# Reading a nanobody interface on a bacterial methyltransferase domain

The target is the bacterial methylated-DNA-[protein]-cysteine S-methyltransferase DNA binding domain-containing protein: MKDLIEEIPKTMEKFMGCAGKMVKPSPNTVADLIANIHSGELATITQLRAQLANDFEVQTACPAAIMKSLVILSKSNPDAPYWRVIKNKGELIAKFPGGLLQHAQLLENEGLKIDPNKKTPVVIDFKSKLSTAFS

The starting binder is a nanobody (VHH): EVQLVESGGGLVQAGGSLRLSCAASGSISDVIAMGWYRQAPGKQRVVVASILSDGYAFYSNSVKGRFTISRDNAKNTVYLQMNSLKPEDTAVYYCWLLSDDIEDYWGQGTQVTVSS

Structure prediction before any mutation:
């Protein structure tokens, strides 16, 4: 699978917030990107999108392609730290192997605390744990 | 629908070699990754090696330098060349395939036994 640069479909411009080009990153590109997230740190999907847009000199990155690459890595490459990626408001990702419970366990093993009182589990104080490796 | 046919398992002495193969029936356009997991008695099934449709390969640390995964895209077949085998490589090896819609498919498993 290769990185793909495509025009943003007109039907998606409102969702993407822009027109122009987007990158659909490959699992290899996502693996290299998330390797910069160290134990006890996190990155949001928005942080990854911004970094990829900058790296590929395009307007945005496809969030569905990032999620697909993360799920592929979670099954094919146990060394890639896919579990250190969270949604934009600190939410855990149900699509990872073992669902929300396993995602919470992986983060708790690294010293992060999960709020059990939310409809969707979130990392407590997640903003303070965001990696500074991304632009 | 995808079906996986495995071959190549067996008994071998430590230091020996085996070659596993797994043929997938189905369209290559539906396959994004293939690979091998293994499960030793009392342990979880874990990835050993995987290969993406573009040929990019991943290896667990325990097999790097000893095992080689390869793929024949025309035949939708994945191979695992296992060299320098150790008793700790003893396990049931499962062929694994990941489809484009992120569904896992598993072979029936083949026993690999490495005697000391």
């Amino acid at each position: 699978m290769k990185d793909l640069i495509e025009e943003i479909p007109k039907t998606m411009e409102k969702f993407m917030g822009c027109a122009g080009k987007m990158v659909k990153p490959s699992p290899n590109t996502v693996a290299d990107l998330i390797a910069n997230i160290h134990s006890g740190e996190l990155a949001t999907i928005t942080q990854l999108r911004a970094q990829l847009a900058n790296d590929f000199e395009v307007q945005t990155a496809c969030p569905a392609a990032i999620m697909k690459s993360l799920v592929i890595l979670s099954k094919s490459n146990p060394d890639a730290p896919y579990w250190r990626v969270i949604k934009n408001k600190g939410e855990l990702i149900a699509k990872f192997p073992g669902g929300l419970l396993q995602h919470a366990q992986l983060l708790e093993n690294e010293g992060l605390k999960i709020d059990p009182n939310k409809k969707t589990p979130v990392v407590i104080d997640f903003k303070s744990k965001l990696s500074t490796a991304f632009s | 629908e995808v079906q996986l046919v495995e071959s190549g398992g067996g008994l071998v002495q430590a230091g020996g070699s085996l070659r596993l193969s797994c043929a997938a029936s189905g369209s290559i356009s539906d396959v994004i990754a293939m690979g091998w997991y293994r499960q030793a008695p009392g342990k979880q099934r874990v990835v050993v090696a995987s290969i993406l449709s573009d040929g990019y390969a991943f290896y667990s640390n325990s097999v790097k330098g000893r095992f080689t995964i390869s793929r024949d895209n025309a035949k939708n077949t994945v191979y695992l060349q296992m060299n320098s085998l150790k008793p700790e490589d003893t396990a049931v090896y499962y062929c694994w395939l990941l489809s484009d819609d992120i569904e896992d498919y598993w072979g029936q498993g083949t026993q690999v036994t490495v005697s000391s």

The site comprises the target's helical residues P27, N28, K68, V71, I72, L73, K75 and S76, and its loop residues M1, N77, P78 and D79. Numbering is sequential along each chain and follows no antibody scheme.

All structures and changes in binding here are computed, not measured. Each step makes replacements in the template, the best binder so far.

## 1. L98S

Is the L98S variant better, worse or tied? Far worse, by prediction. In CDR3, L98 rests against target I72 and K75. The variant cannot be placed reliably, perhaps because small, polar serine removes a nonpolar support.

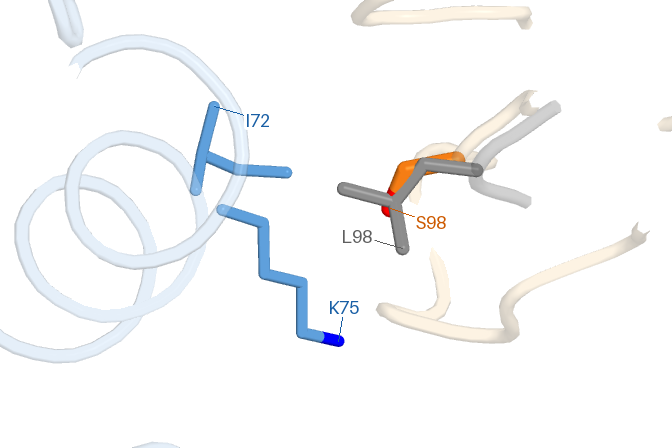
L98S beside target I72 and K75, with the old side chain gray, the new one orange and target residues blue. Only one of the repeated predictions is pictured each time, with dashes for its possible hydrogen bonds; only those that persist from model to model count as bonds in the text.

## 2. I102W

Would swapping in I102W be an upgrade? No, a predicted downgrade. Tryptophan keeps this CDR3 position's contacts with target K68, V71 and I72. However, binder L98 loses target I72, and binder D100 loses its salt bridge and backbone hydrogen bond to target K68. The bulky ring may displace its neighbors, outweighing new framework contacts.

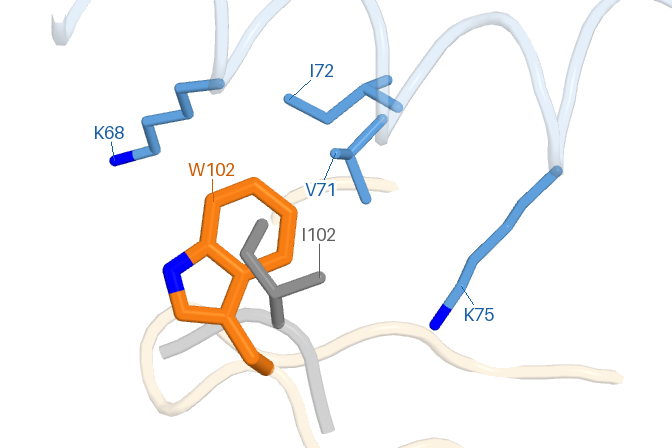
I102W with target K68, V71, I72 and K75.

## 3. I32E+L52Y

How does I32E+L52Y compare with the template? It is expected to underperform. In CDR2, tyrosine extends leucine's contact with target P27 to I72 and S76, hydrogen-bonding to the latter. In CDR1, E32 still meets target M1 and I72 and pairs with K68, while binder D100 loses that salt bridge. The acids may compete for one lysine.

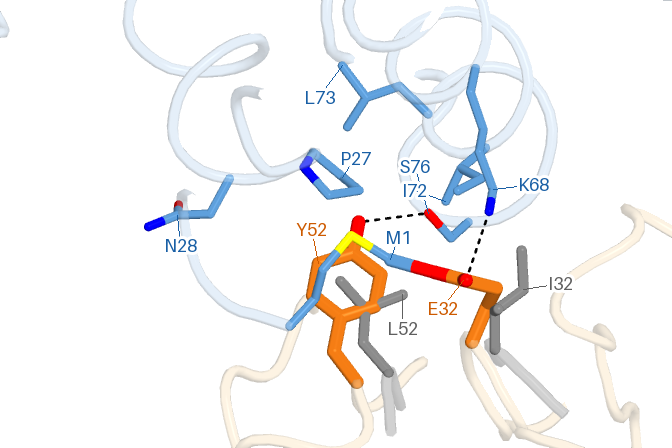
I32E+L52Y with target M1, P27, K68, I72 and S76.

## 4. L52Q+L98Y

Does L52Q+L98Y win, lose or tie? It loses heavily in the prediction, with no dependable bound arrangement. Polar glutamine replaces the leucine against target P27, and a large ring replaces the one against target I72 and K75. Either could be responsible.

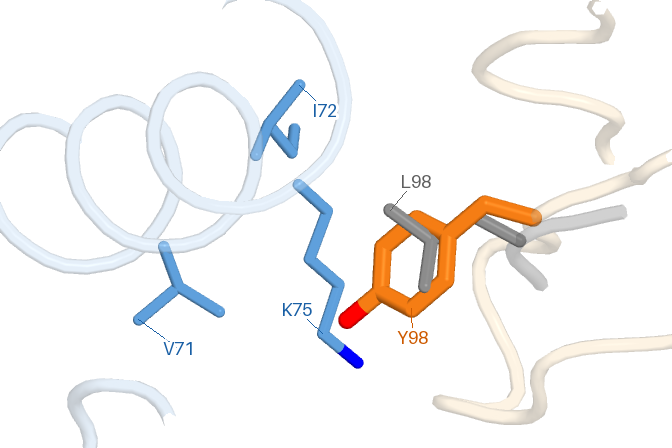
L98Y with target V71, I72 and K75.

## 5. L52P

Suppose L52P goes in: is that an upgrade? No, a large predicted downgrade. Leucine touches target P27, whereas the proline variant has no trustworthy placement. Proline constrains the backbone and lacks an amide hydrogen, so it may distort CDR2.

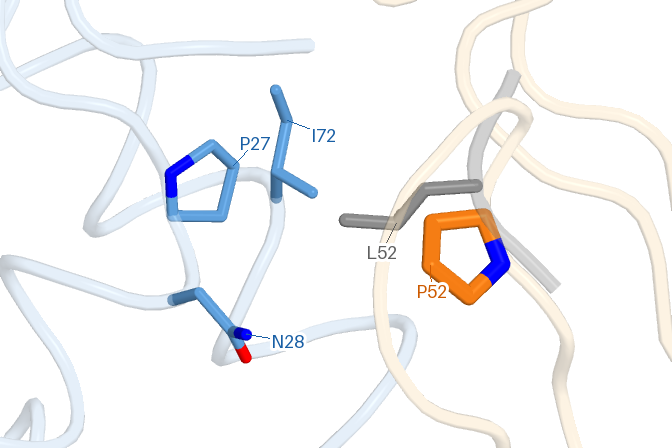
L52P with target P27, N28 and I72.

## 6. L52Y+S53D

How does L52Y+S53D fare? It is predicted to outperform the template, and both replacements carry forward. Y52 again adds target I72 and S76 to the P27 contact, with a hydrogen bond to S76. Binder S53 only grazes target M1, while D53 hydrogen-bonds to its backbone. Framework K64 also gains a salt bridge to target D79, though binder D54 and F58 lose some packing. Neither replacement is tested alone, so the credit belongs to the pair.

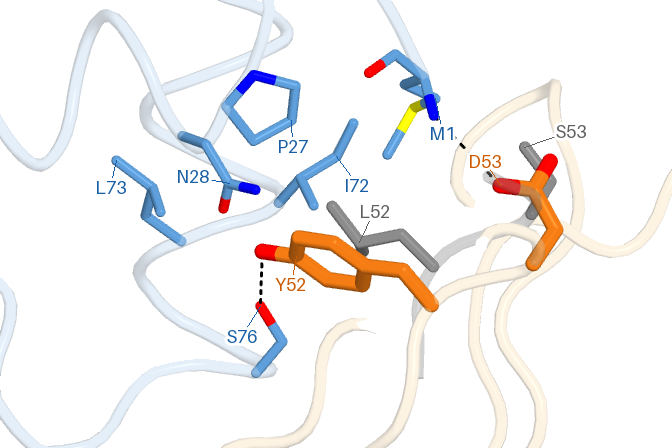
L52Y+S53D with target M1, P27, I72 and S76.

## 7. Y52F+D54R

Is Y52F+D54R better, worse or even? The prediction is much worse. Phenylalanine retains the ring contacts but cannot hydrogen-bond to target S76. In CDR2, R54 gives up aspartate's hydrogen bond to the target M1 backbone and brings positive charge near target K2. The binder's K64 salt bridge also disappears. Lost bonds and repulsion may both contribute.

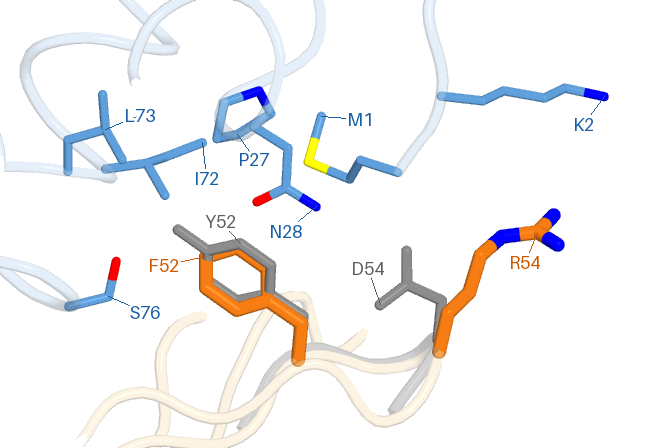
Y52F+D54R with target M1, K2, P27, I72 and S76.

## 8. L98I

Would L98I improve binding? No, it is a steep predicted downgrade. Isoleucine keeps target I72 but loses K75, and binder K64 parts from target D79. Isoleucine is as nonpolar as leucine but branches nearer the backbone, which suggests that shape matters here.

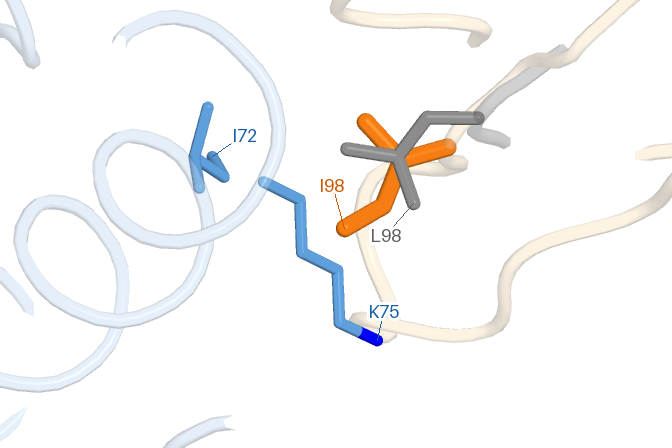
L98I with target I72 and K75.

## 9. I32V

How does I32V measure up? It is expected to beat the template and is carried forward. Isoleucine touches target M1 and I72, while the shorter valine touches only M1 in this model. The contacts do not explain the gain.

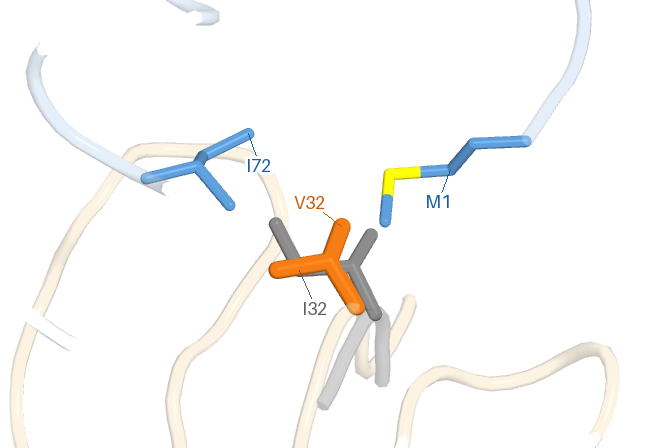
I32V with target M1 and I72.

## 10. Y52K+D53E

Does Y52K+D53E come out ahead, behind or level? Far behind, as modelled. Y52, now lying against target M1 as well as P27, I72 and S76, becomes a lysine that merely brushes the surface. D53 only grazes target M1 in this template. E53 contacts it and bonds to its backbone, but binder D54 loses its own bond there. A flexible, charged chain is probably a poor substitute for the ring.

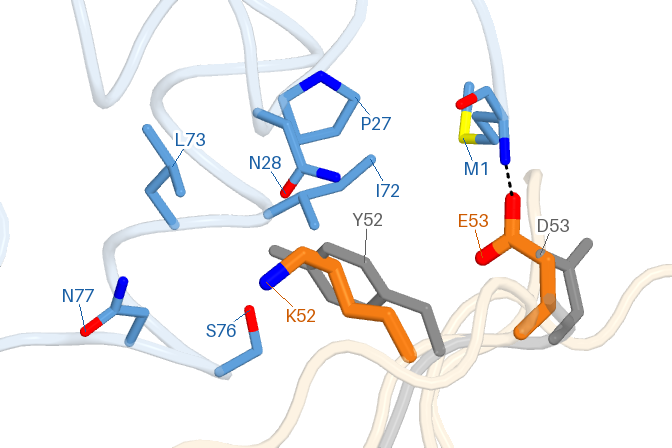
Y52K+D53E with target M1, P27, I72 and S76.

## 11. S50N+F58T

If S50N+F58T is swapped in, is it an upgrade? No, predicted binding falls sharply. In CDR2, S50 hydrogen-bonds to the target S76 backbone and F58 leans on target N77. The variant yields no credible complex. Asparagine may crowd its spot, or threonine may cover too little.

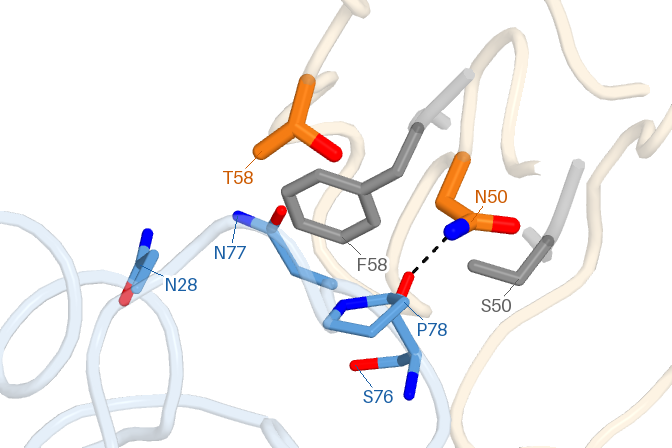
S50N+F58T with target S76, N77 and P78.

## 12. F58Y

How does F58Y compare? It is predicted to fall short of the template. Tyrosine extends the contact with target N77 to S76, P78 and D79, and hydrogen-bonds to D79. Meanwhile, binder K64 loses its salt bridge to that aspartate. The added contacts may come at the expense of a more useful one.

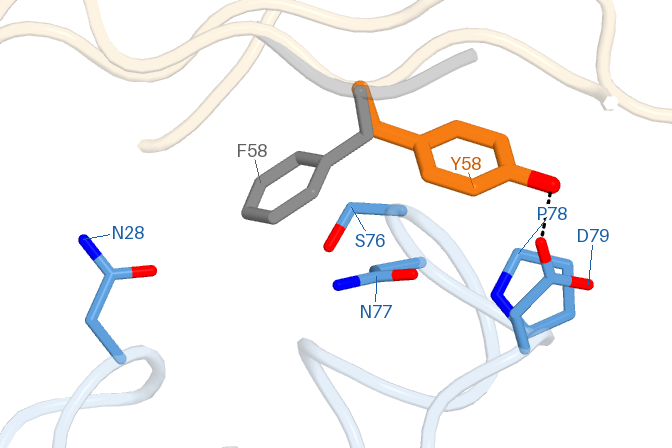
F58Y with target S76, N77, P78 and D79.

## 13. I102L+E103R

Is I102L+E103R better, worse or a tie? Better, by prediction, so both replacements join the template. I102 currently touches target K68 and I72, and leucine also reaches V71. Its CDR3 neighbor at 103 has no lasting target contact before or after. Improved packing is plausible, but an effect of the charge reversal cannot be excluded.

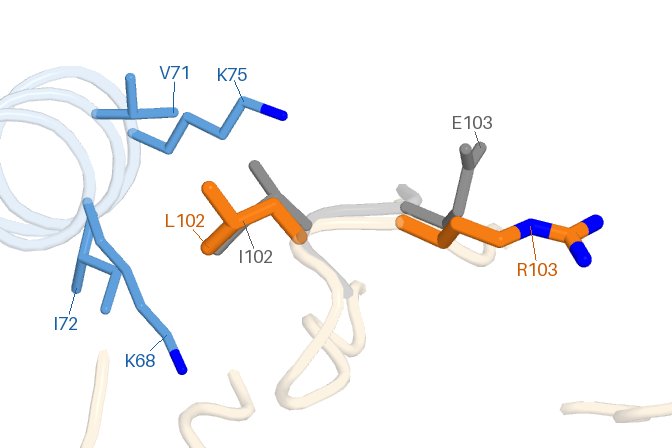
I102L+E103R with target K68, V71, I72 and K75.

## 14. V32W+L102E

Would V32W+L102E be an upgrade? No, a major predicted downgrade, with no reliable docking. In this template, V32 touches target M1 and I72, where tryptophan may be too large. Glutamate puts a charge where L102 covers target K68, V71 and I72, a largely nonpolar contact. Their effects cannot be separated.

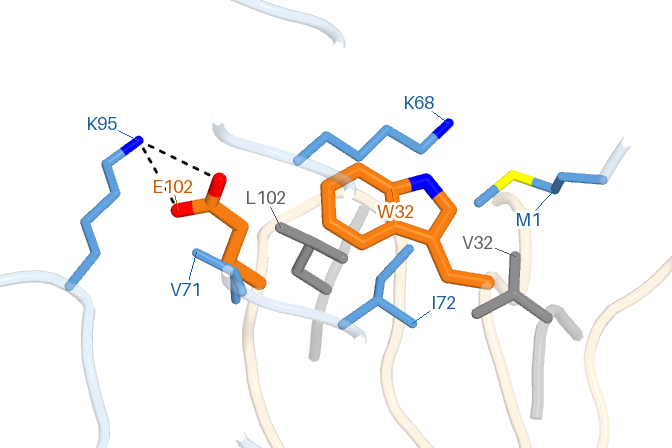
V32W+L102E with target M1, K68, V71 and I72.

## 15. Y52N+D53I

How does Y52N+D53I perform? It is expected to trail the template badly. Asparagine gives up tyrosine's broad contact and its hydrogen bond to target S76, only skimming target N28. I53 meets target M1 more fully than aspartate does, but this apparently cannot compensate. The binder's K64 salt bridge is lost too.

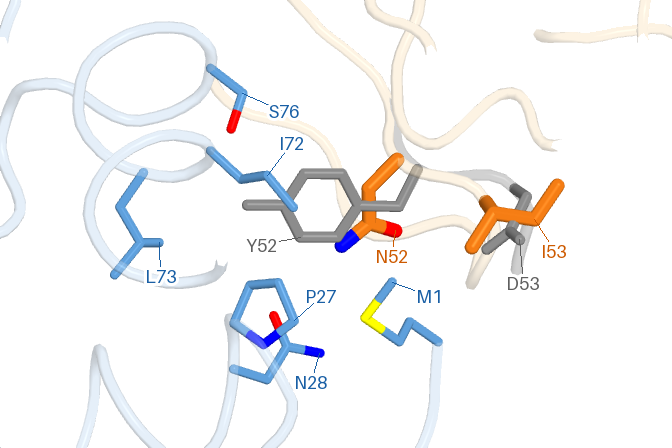
Y52N+D53I with target M1, P27, N28, I72 and S76.

## 16. D104G

Is D104G a gain, a loss or a draw? A large predicted loss. In CDR3, D104 lies against target K75 and forms a salt bridge with it, and glycine does neither. Binder L98 also loses target K75, D100 its backbone bond to target K68, and K64 its bridge to target D79. The aspartate probably helps hold the loop in position.

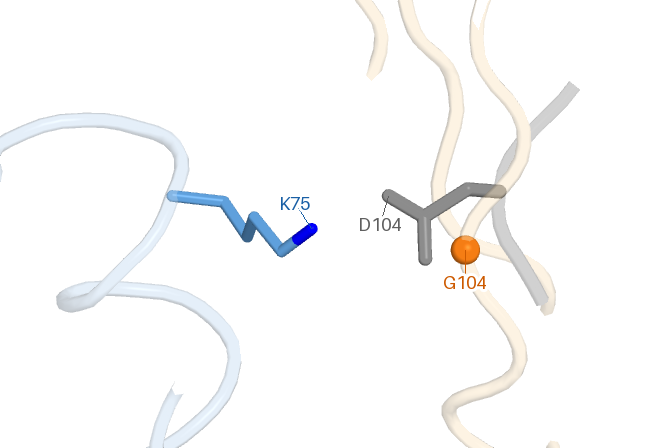
D104G with target K75.

## 17. D54R+Y59I

Suppose the binder takes D54R+Y59I: does it improve? No, it is predicted to bind far less well. R54 touches target M1 but loses the backbone hydrogen bond and again approaches positive target K2. In CDR2, I59 loses tyrosine's faint contact with target P78, and the binder's K64 salt bridge breaks. The resemblance to step 7 casts suspicion on arginine, though it is never tested alone.

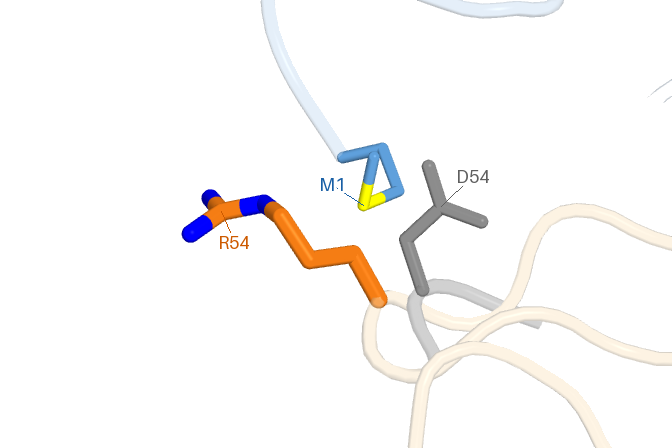
D54R with target M1.

## What this target wants

The best design overall carries I32V+L52Y+S53D+I102L+E103R: EVQLVESGGGLVQAGGSLRLSCAASGSISDVVAMGWYRQAPGKQRVVVASIYDDGYAFYSNSVKGRFTISRDNAKNTVYLQMNSLKPEDTAVYYCWLLSDDLRDYWGQGTQVTVSS

It is predicted to bind far better than the start, and its interface is modelled with confidence.

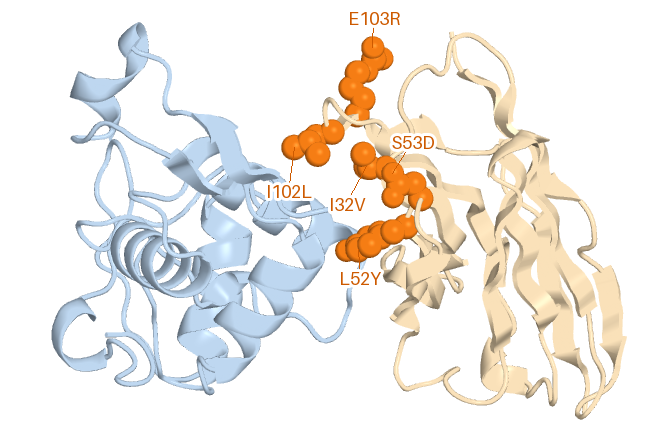
The final complex, with the target pale blue, the binder pale orange and side chains that differ from the start as orange spheres.

Along the target helix from K68 to K75, the predictions favor well-fitted aliphatic side chains with acids beside them. Binder L98 covers target I72 and K75, and L102 covers target K68, V71 and I72. Binder D100 and D104 pair with target K68 and K75 respectively. Binder Y37 and W96 contact this helix throughout the starting and final models but are never varied.

In CDR2, the favored designs have Y52, whose ring spans target M1, P27, I72 and S76 and whose hydroxyl can bond to S76. They keep small S50 and acidic D54 for hydrogen bonds to the target backbone, and F58 beside target N77, leaving binder K64 paired with target D79. Valine is preferred at binder position 32. D53 and R103 arrive only in pairs, so their own value is uncertain.

The predictions disfavor serine or isoleucine at binder position 98, proline at 52, tyrosine at 58, tryptophan at 102 and glycine at 104. With less certainty, they also argue against positive charge near target K2 and a second acid competing for target K68. A new contact is worth judging by what it displaces.